Target, the replicative DNA helicase loader DnaB from Bacillales (possibly one domain of it): MKKDLNEPDFIRFCETASPLEMVSELTNGNIRGLEMLALRTLANRRQLPAVVVNVLLVYFFSTFANKVYDRNDLSRMYDYWATKHVLTFAQAKEMTQNDINVLLQRLK

Starting binder, a nanobody: QVQLQESGGGLVQPGGSLRLSCAASGGTFNTLSMSWVRQAPGEGREWVSSIRWRGGRTFYADSVKGRFTIARDNVKNTLYLLMDSLKSDDTAVYYCAKLVLVDRYDGIWHWGQGTQVTVSS

The predicted pose of the binder on its target:
């Protein structure tokens, strides 16, 4: 499955997958303790729709899969998208156009 | 209660082959994936290969691509690792692992006891 937000099969995957299932795909099956801890930072958040959370995961893990990162950066990005009222797939896809590293520096 | 039992390890010459098996028992409900992870003496655990439970997509570490094949038998509830072209660097205890979803954001890893693979001349 092509991991591309323009591909119909991947869009459907974003619409249906659990966050853990999405991370499994984005890391090519290599789920470390770090990924589990990062996802747990989102567990009690209820502001973003499921498909938007999955697009956020695509945006984050396109840069950070199989690398060292701050697990709290995932929740920072979540909260930022929530303040921007990112509520649809199309809105979430638009948010992925910016360099995540530049955005994360601003949010700290 | 998920239980995992590995078998098929042993001593083999470089260039040889082995097939590891992992018999799984207990619940299979909400299984995301099963994996092989290995640990060489004095090293941390190294992920080797995974298979997604639904759909059967397979994944491999770069160090084993083209040499190892992960497979499963859903009827027997058994995971396999077919290892070809073995090298001394493959010497390790090989663990079978299962990731079970607890909820949409969280899972629990279950581990077997491991099986020793030794590649030496």
């Amino acid at each position: 499955m092509k991991k591309d937000l323009n591909e119909p099969d991947f869009i459907r995957f974003c619409e249906t997958a659990s966050p853990l299932e999405m991370v499994s795909e984005l890391t090519n099956g290599n789920i470390r303790g770090l990924e589990m801890l990062a996802l747990r930072t989102l567990a009690n958040r209820r502001q973003l729709p499921a498909v938007v959370v999955n697009v956020l995961l695509v945006y984050f893990f396109s840069t950070f899969a199989n690398k060292v990162y701050d697990r709290n950066d995932l929740s920072r990005m979540y909260d930022y998208w929530a303040t921007k009222h990112v509520l649809t797939f199309a809105q979430a896809k638009e948010m992925t156009q910016n360099d995540i590293n530049v955005l994360l520096q601003r949010l700290k | 209660q998920v239980q995992l039992q590995e078998s098929g390890g042993g001593l083999v010459q470089p260039g040889g082959s082995l097939r590891l098996s992992c018999a799984a028992s207990g619940g299979t409900f909400n299984t995301l994936s099963m994996s092989w992870v290995r640990q060489a003496p004095g090293e941390g655990r190294e992920w080797v290969s995974s298979i997604r439970w639904r759909g059967g997509r397979t994944f491999y570490a770069d160090s084993v691509k083209g040499r190892f094949t992960i497979a499963r038998d859903n009827v027997k509830n058994t995971l396999y690792l077919l290892m070809d072209s073995l090298k001394s660097d493959d010497t390790a205890v090989y663990y079978c692992a299962k990731l079970v979803l607890v909820d949409r954001y969280d899972g629990i890893w279950h581990w077997g006891q491991g099986t020793q693979v030794t590649v030496s001349s």

The site takes in the target's helical residues Pro19, Leu20, Glu21 and Glu25, a loop from Asn28 to Ile31, and a helical stretch from Met36 to Ala43. The nanobody meets it with its three variable loops, CDR1 to CDR3, and framework residue Trp47. Numbering is sequential along each chain, with no antibody scheme. All structures and binding effects here are model predictions, and experiments might show otherwise.

## Candidate 1

Q: What does L32I/S50P/R57H, spanning CDR1 and CDR2, do to the starting design?

A: It is predicted to bind more weakly, with no reliable placement on the target. Originally, binder Leu32 rests on target Leu20 and Glu21, Ser50 hydrogen-bonds to the target's Gly29 backbone, and Arg57 forms a salt bridge with target Glu25. Proline has no hydroxyl and histidine is mostly uncharged, so both polar links may be lost, though no swap is isolated.

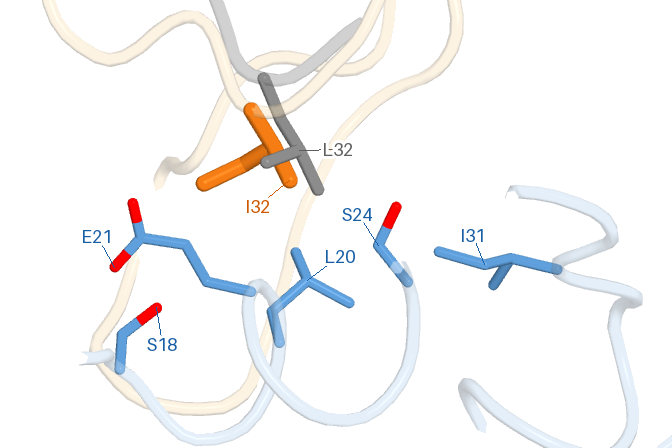
L32I, with the old side chain gray, the new one orange, and target residues including Leu20 and Glu21 blue. Here and below, any dashes link polar atoms that lie close in one sampled model; the text follows the consensus of the predictions, so the two can differ.

## Candidate 2

Q: How does R52H/R104G/Y105F, in CDR2 and CDR3, compare with the start?

A: Predicted binding is about the same. Binder position 52 trades salt bridges with target Glu21 and Glu25 for packing and a hydrogen bond at Ser24. Gly104 loses arginine's contacts with target Ala17, Ser18 and Pro19 but keeps the backbone hydrogen bond to Leu20. Phe105 covers target Pro19, Leu42 and Ala43 as tyrosine does, suggesting the hydroxyl is dispensable. The start remains the running best.

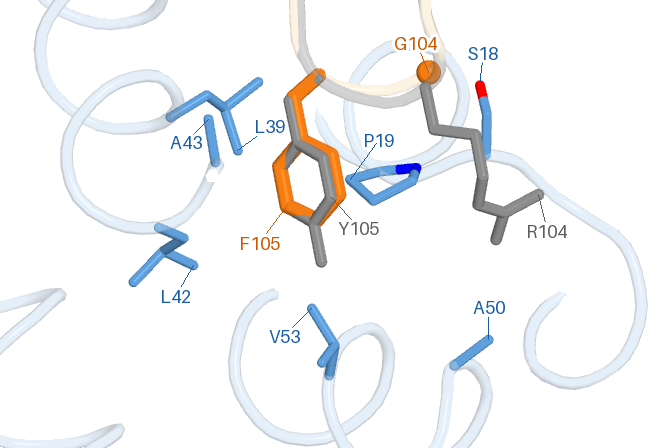
Y105F/R104G beside target Pro19, Leu42 and Ala43.

## Candidate 3

Q: What follows from R52W/R57E/R104F in the same loops?

A: The nanobody is predicted to bind far more weakly, and its position is uncertain. The swaps remove both arginines that pair with the target's glutamates, plus the one that bonds to target Ala17. Binder Glu57 may also repel target Glu25, but its share cannot be separated.

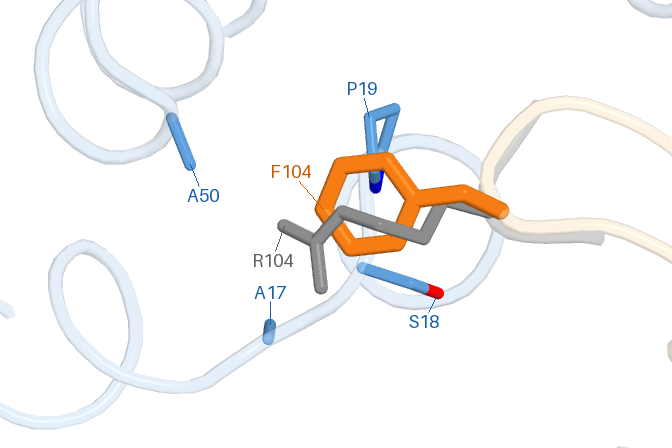
R104F near target Ala17, Ser18 and Pro19.

## Candidate 4

Q: What does the CDR2 swap R52H do alone?

A: It leaves predicted binding essentially unchanged and is not kept. Binder His52 again packs against and hydrogen-bonds to target Ser24, replacing the bridges to Glu21 and Glu25. Either the new contact compensates or those bridges contribute little.

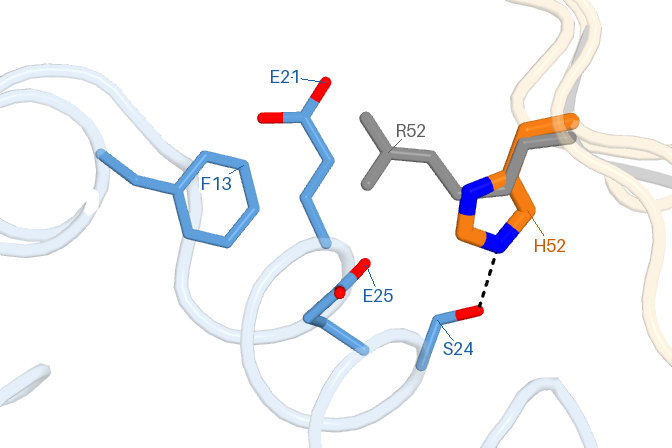
R52H among target Glu21, Ser24 and Glu25.

## Candidate 5

Q: How does G107E in CDR3 fare?

A: This candidate is predicted to bind far more weakly. Binder Gly107 just brushes target Leu20, Met36 and Arg40. Glutamate yields no dependable complex, perhaps because it pushes bulk and charge into a narrow, mostly hydrophobic space.

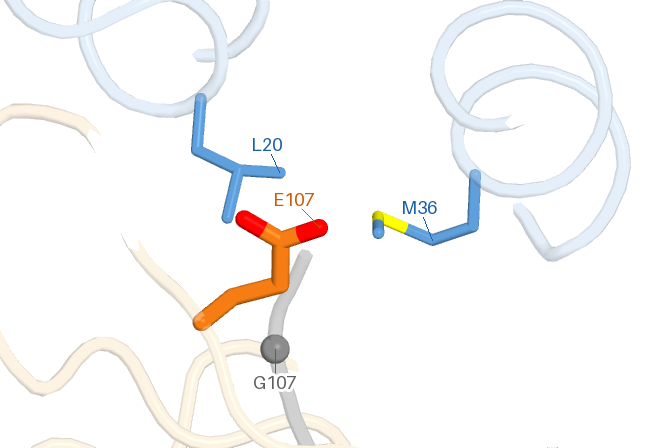
G107E beside target Leu20 and Met36.

## Candidate 6

Q: What about the neighbouring CDR3 swap, D106S?

A: The design is predicted to bind more tightly and becomes the running best. Binder Asp106 forms a salt bridge with target Arg40, whereas Ser106 only grazes target Leu20. Meanwhile, binder Trp109 gains packing against target Met36. Charged groups must shed water to pair, so the bridge may be worth less than the hydrophobic fit that a small neutral residue allows.

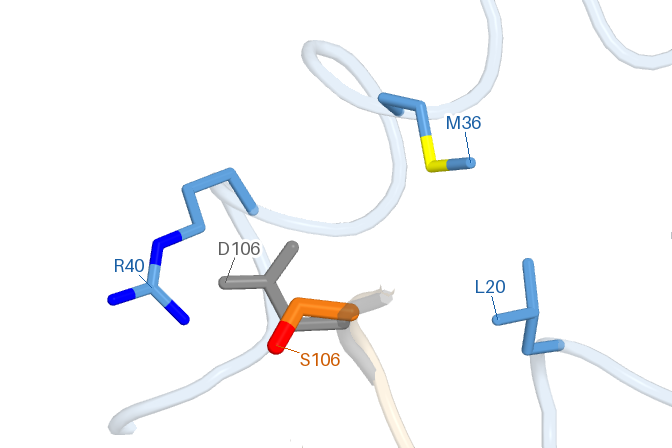
D106S with target Leu20, Met36 and Arg40.

## Candidate 7

Q: With Ser106 carried forward, what does R54L in CDR2 do?

A: Predicted binding holds about level, and the swap is not kept. Binder Arg54 scarcely reaches target Glu21 and leucine finds no lasting partner, so little changes at the interface.

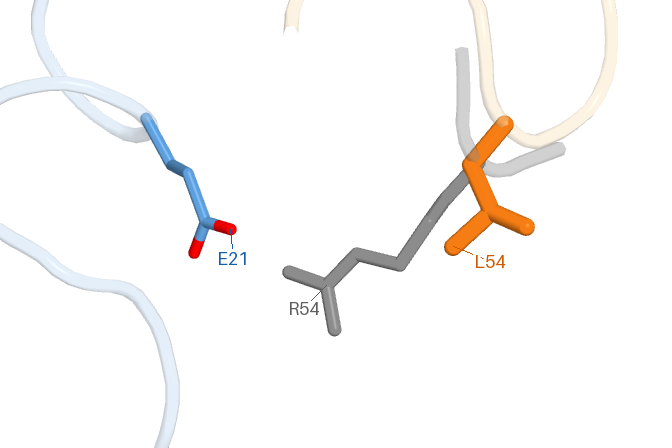
R54L near target Glu21.

## Candidate 8

Q: How does CDR3 respond to G107F?

A: The nanobody is predicted to bind far more weakly. Its Gly107 lies at the edge of target Leu20 and Met36, and with phenylalanine no trustworthy arrangement emerges. A hydrophobic ring should suit those neighbours chemically, so size or backbone shape is the likelier problem.

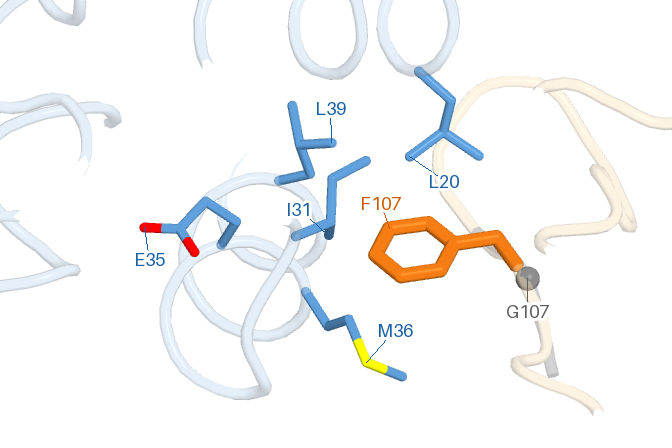
G107F among target Leu20, Ile31 and Met36.

## Candidate 9

Q: What is the effect of L99F/R104D/Y105D, all in CDR3?

A: The result is predicted to bind far more weakly, and its contacts are unresolved. In the running best, Leu99 touches target Met36, Arg104 lies along target Ala17 to Leu20, and Tyr105 covers target Pro19, Leu42 and Ala43. Aspartates plausibly suit this largely nonpolar surface poorly, though the bulkier Phe99 could contribute.

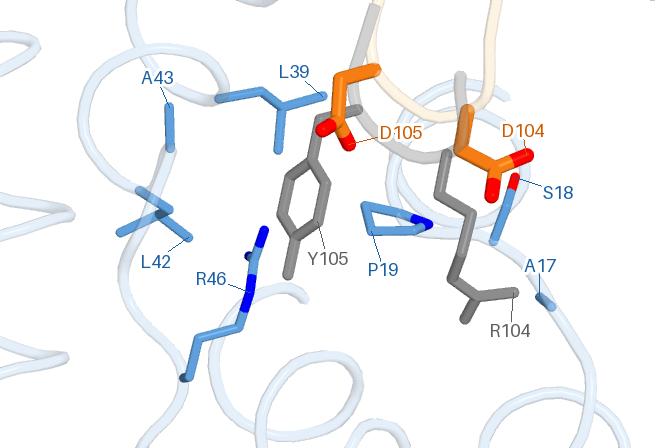
R104D/Y105D near target Pro19, Leu42 and Ala43.

## Candidate 10

Q: What happens with the single CDR3 swap R104T?

A: With threonine, the design is predicted to bind more weakly. Binder Arg104 hydrogen-bonds to the backbone of target Ala17 and Leu20, while Thr104 merely skims target Ser18, Pro19 and Leu20. Binder Trp109 also leaves target Met36. Since candidate 2 tolerates glycine here, threonine's branched shape may matter more than the missing arginine.

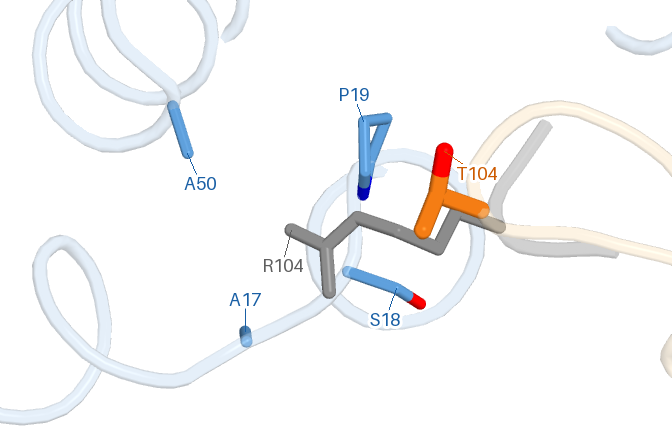
R104T beside target Ala17, Ser18 and Pro19.

## Candidate 11

Q: How does L32I in CDR1 fare by itself?

A: It is predicted to bind more tightly, so Ile32 joins Ser106 in the running best. Binder Leu32 at this stage contacts only target Leu20, while isoleucine also reaches Glu21. Binder Arg54 gains packing with target Phe13 and Thr16 and a hydrogen bond to the latter, although Leu99 leaves target Met36 and Arg104 leaves target Ala17 and Ser18. The altered branching seems to reseat the nanobody. This also points to the other swaps as the trouble in candidate 1.

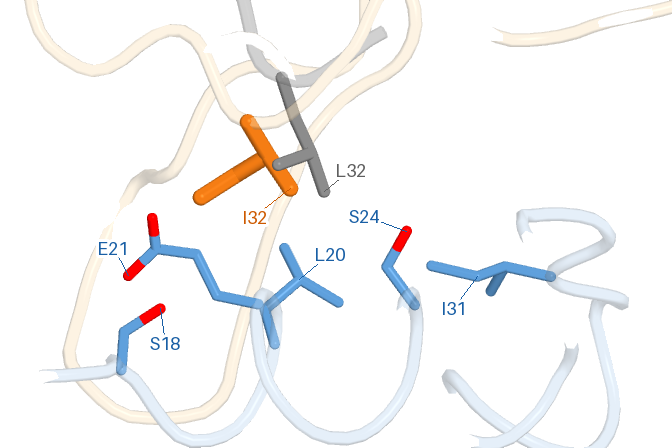
L32I with target Leu20, Glu21 and Ser24.

## Candidate 12

Q: What does Y105R do in CDR3?

A: The variant is predicted to bind far more weakly and cannot be placed with confidence. Binder Tyr105 now lies against target Pro19, Leu39, Leu42 and Ala43. A flexible, charged arginine is probably a poor substitute for a ring on this hydrophobic patch.

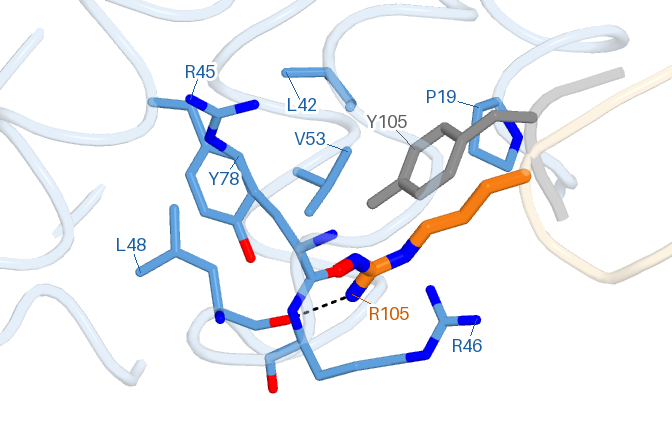
Y105R near target Pro19, Leu42, Arg45 and Arg46.

## Candidate 13

Q: How does I32V/R52H/R104G, one swap per CDR, compare?

A: It is predicted to bind far more weakly, with no settled geometry. Valine shortens the binder side chain facing target Leu20 and Glu21. Arg52 at this stage engages target Phe13 and Glu25, and Arg104 meets target Pro19 and the Leu48 backbone. Earlier tolerance of His52 and Gly104 casts suspicion on valine, but both arginines have different contacts now, so the cause stays open.

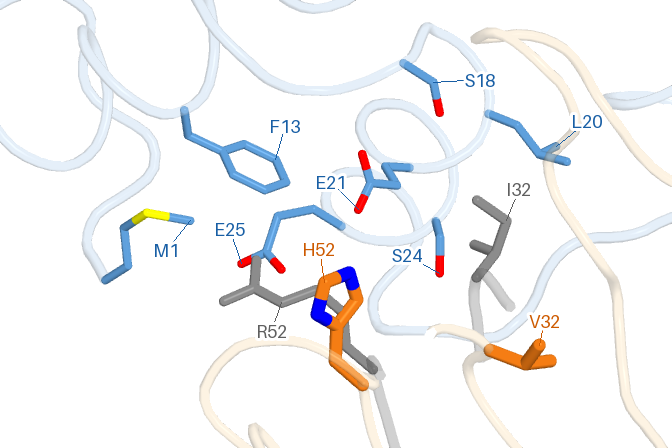
R52H/I32V laid onto the earlier design's pose, near target Phe13, Leu20, Glu21 and Glu25.

## Candidate 14

Q: What comes of G107R in CDR3?

A: The design is predicted to bind far more weakly. Glycine's light contact with target Leu20 and Met36 gives way to an uncertain complex. Both charges fare badly at this binder position, which suggests a shortage of room.

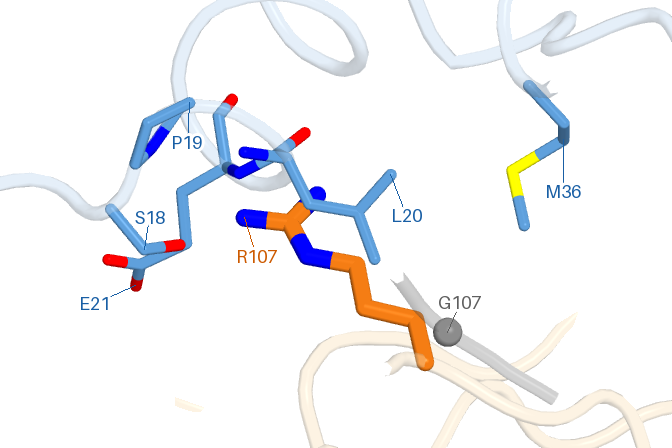
G107R laid onto the earlier design's pose, near target Leu20, Glu21 and Met36.

## Candidate 15

Q: And G107V at the same position?

A: This too is predicted to bind far more weakly. Even compact, hydrophobic valine finds no convincing fit where glycine skirts target Leu20 and Met36. The loop may need glycine's small size, its unusual backbone angles, or both.

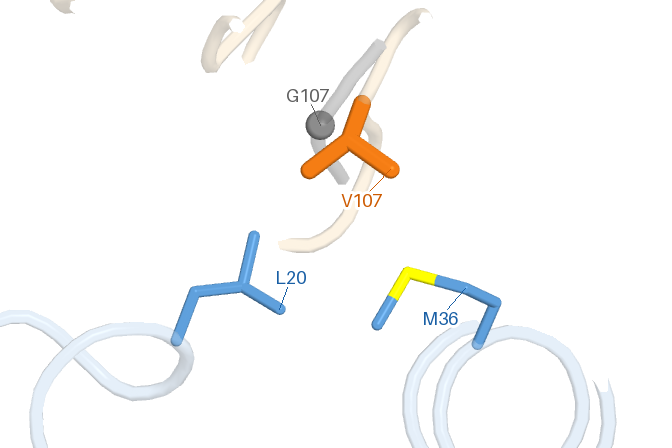
G107V beside target Leu20 and Met36.

## Candidate 16

Q: What does R52L/L101I/R104S do across CDR2 and CDR3?

A: The combination is predicted to bind more tightly and becomes the running best. Binder Leu52 lies against target Ser24 and Glu25, replacing arginine's Phe13 contact and Glu25 salt bridge. Ile101 keeps target Leu20 but drops Ser18. Ser104 exchanges contacts with target Pro19 and Leu48 for a backbone hydrogen bond to Leu20.

Elsewhere, binder Leu99 shifts from target Leu20 to Met36, and binder Trp47 and Phe59 leave target Gly29. Shorter side chains at 52 and 104 may seat the loops more comfortably, but no single swap can take the credit.

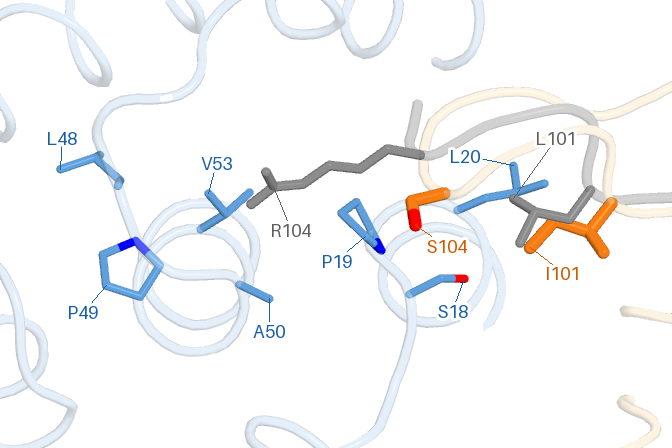
R104S/L101I with target Ser18, Pro19 and Leu20.

## Candidate 17

Q: How does F59L in CDR2 fare?

A: The nanobody is predicted to bind far more weakly. Its Leu59 still touches target Asn28, as phenylalanine does. However, binder Ser50 loses its hydrogen bond and packing with target Gly29, and binder Arg57 stops packing against target Glu25. The ring apparently helps hold the surrounding CDR2 residues in place.

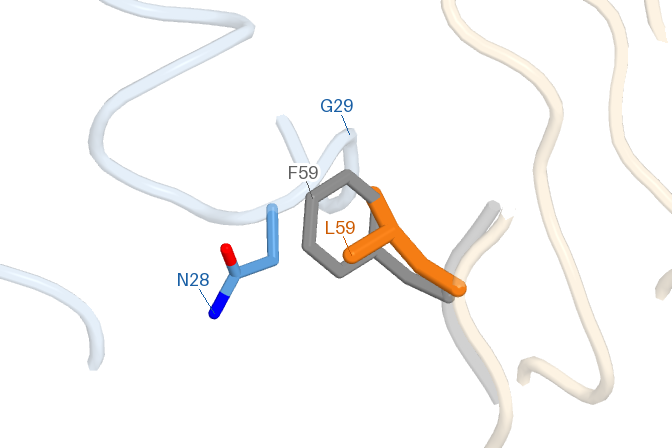
F59L beside target Asn28 and Gly29.

## Candidate 18

Q: What follows from I32T/S35D/S50E in CDR1 and CDR2?

A: This candidate is predicted to bind far more weakly and has no clear bound position. Threonine makes the binder's contact with target Leu20 more polar, while acids replace Ser35, which lies near target Gly29, and Ser50, which bonds to it. Charge crowded against that loop could be costly, though the effects are entangled.

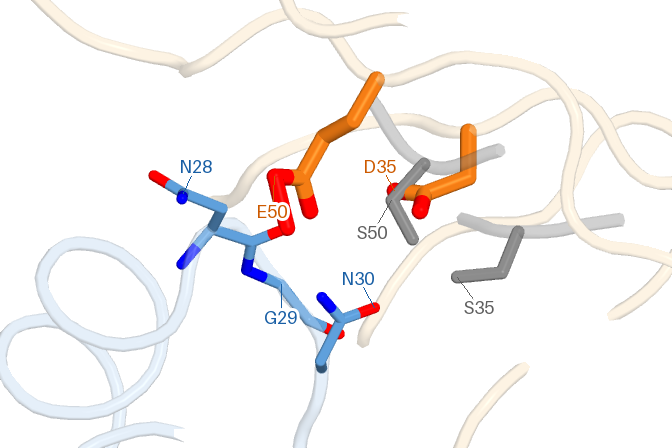
S50E/S35D near target Asn28, Gly29 and Asn30.

## Candidate 19

Q: What is the effect of I32L/S104P/W109E in CDR1 and CDR3?

A: The variant is predicted to bind far more weakly, and its new contacts cannot be trusted. Binder Leu32 reverses an earlier gain, proline lacks the backbone NH that Ser104 may use to bond with target Leu20, and glutamate removes the ring resting on target Ile31. Any of these could contribute.

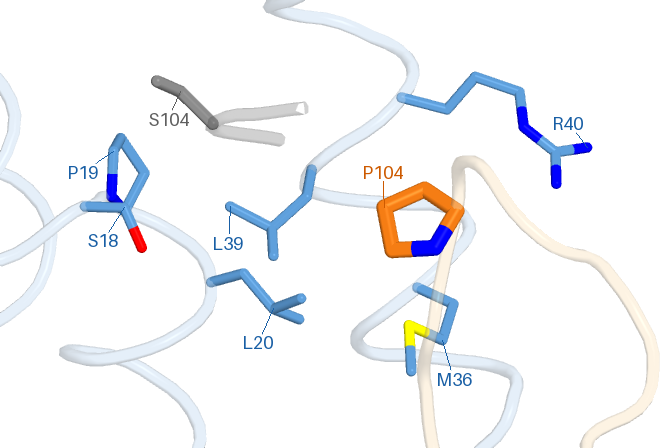
S104P laid onto the earlier design's pose, near target Ser18, Pro19 and Leu20.

## What the predictions favor

The best design is candidate 16, carrying L32I/R52L/L101I/R104S/D106S, and it is predicted to bind far more tightly than the start.

Its sequence: QVQLQESGGGLVQPGGSLRLSCAASGGTFNTISMSWVRQAPGEGREWVSSILWRGGRTFYADSVKGRFTIARDNVKNTLYLLMDSLKSDDTAVYYCAKLVIVDSYSGIWHWGQGTQVTVSS

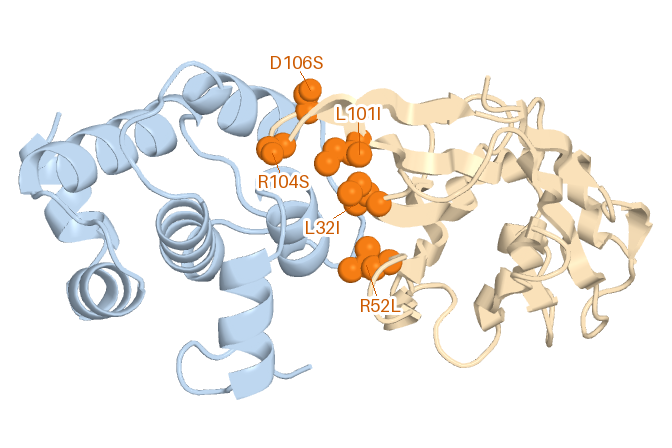
The whole final complex, with the target pale blue, the binder pale orange, and side chains that differ from the start as orange spheres.

The predictions favor closely fitted hydrophobic contacts. Binder Ile32 and Ile101 meet target Leu20, Leu99 meets target Met36, and Trp109 meets target Ile31. An aromatic ring is favored at binder position 105, over target Pro19, Leu39, Leu42 and Ala43, and at 59, beside target Asn28.

Small residues suit the close approaches: binder Ser50 bonds to the backbone of target Gly29, Ser104 pairs backbone to backbone with target Leu20, serine outranks aspartate at 106, and glycine outranks everything tried at 107. Binder Arg54 and Arg57 pair with target Glu21 and Glu25, whereas position 52 can do without a charge.

The single swaps argue against a side chain at binder position 107, leucine at 59, arginine at 105 and threonine at 104. Less certainly, the combined swaps argue against acids facing the target's hydrophobic patches, Glu25 or Gly29 loop, and against proline where the binder hydrogen-bonds to the target's backbone.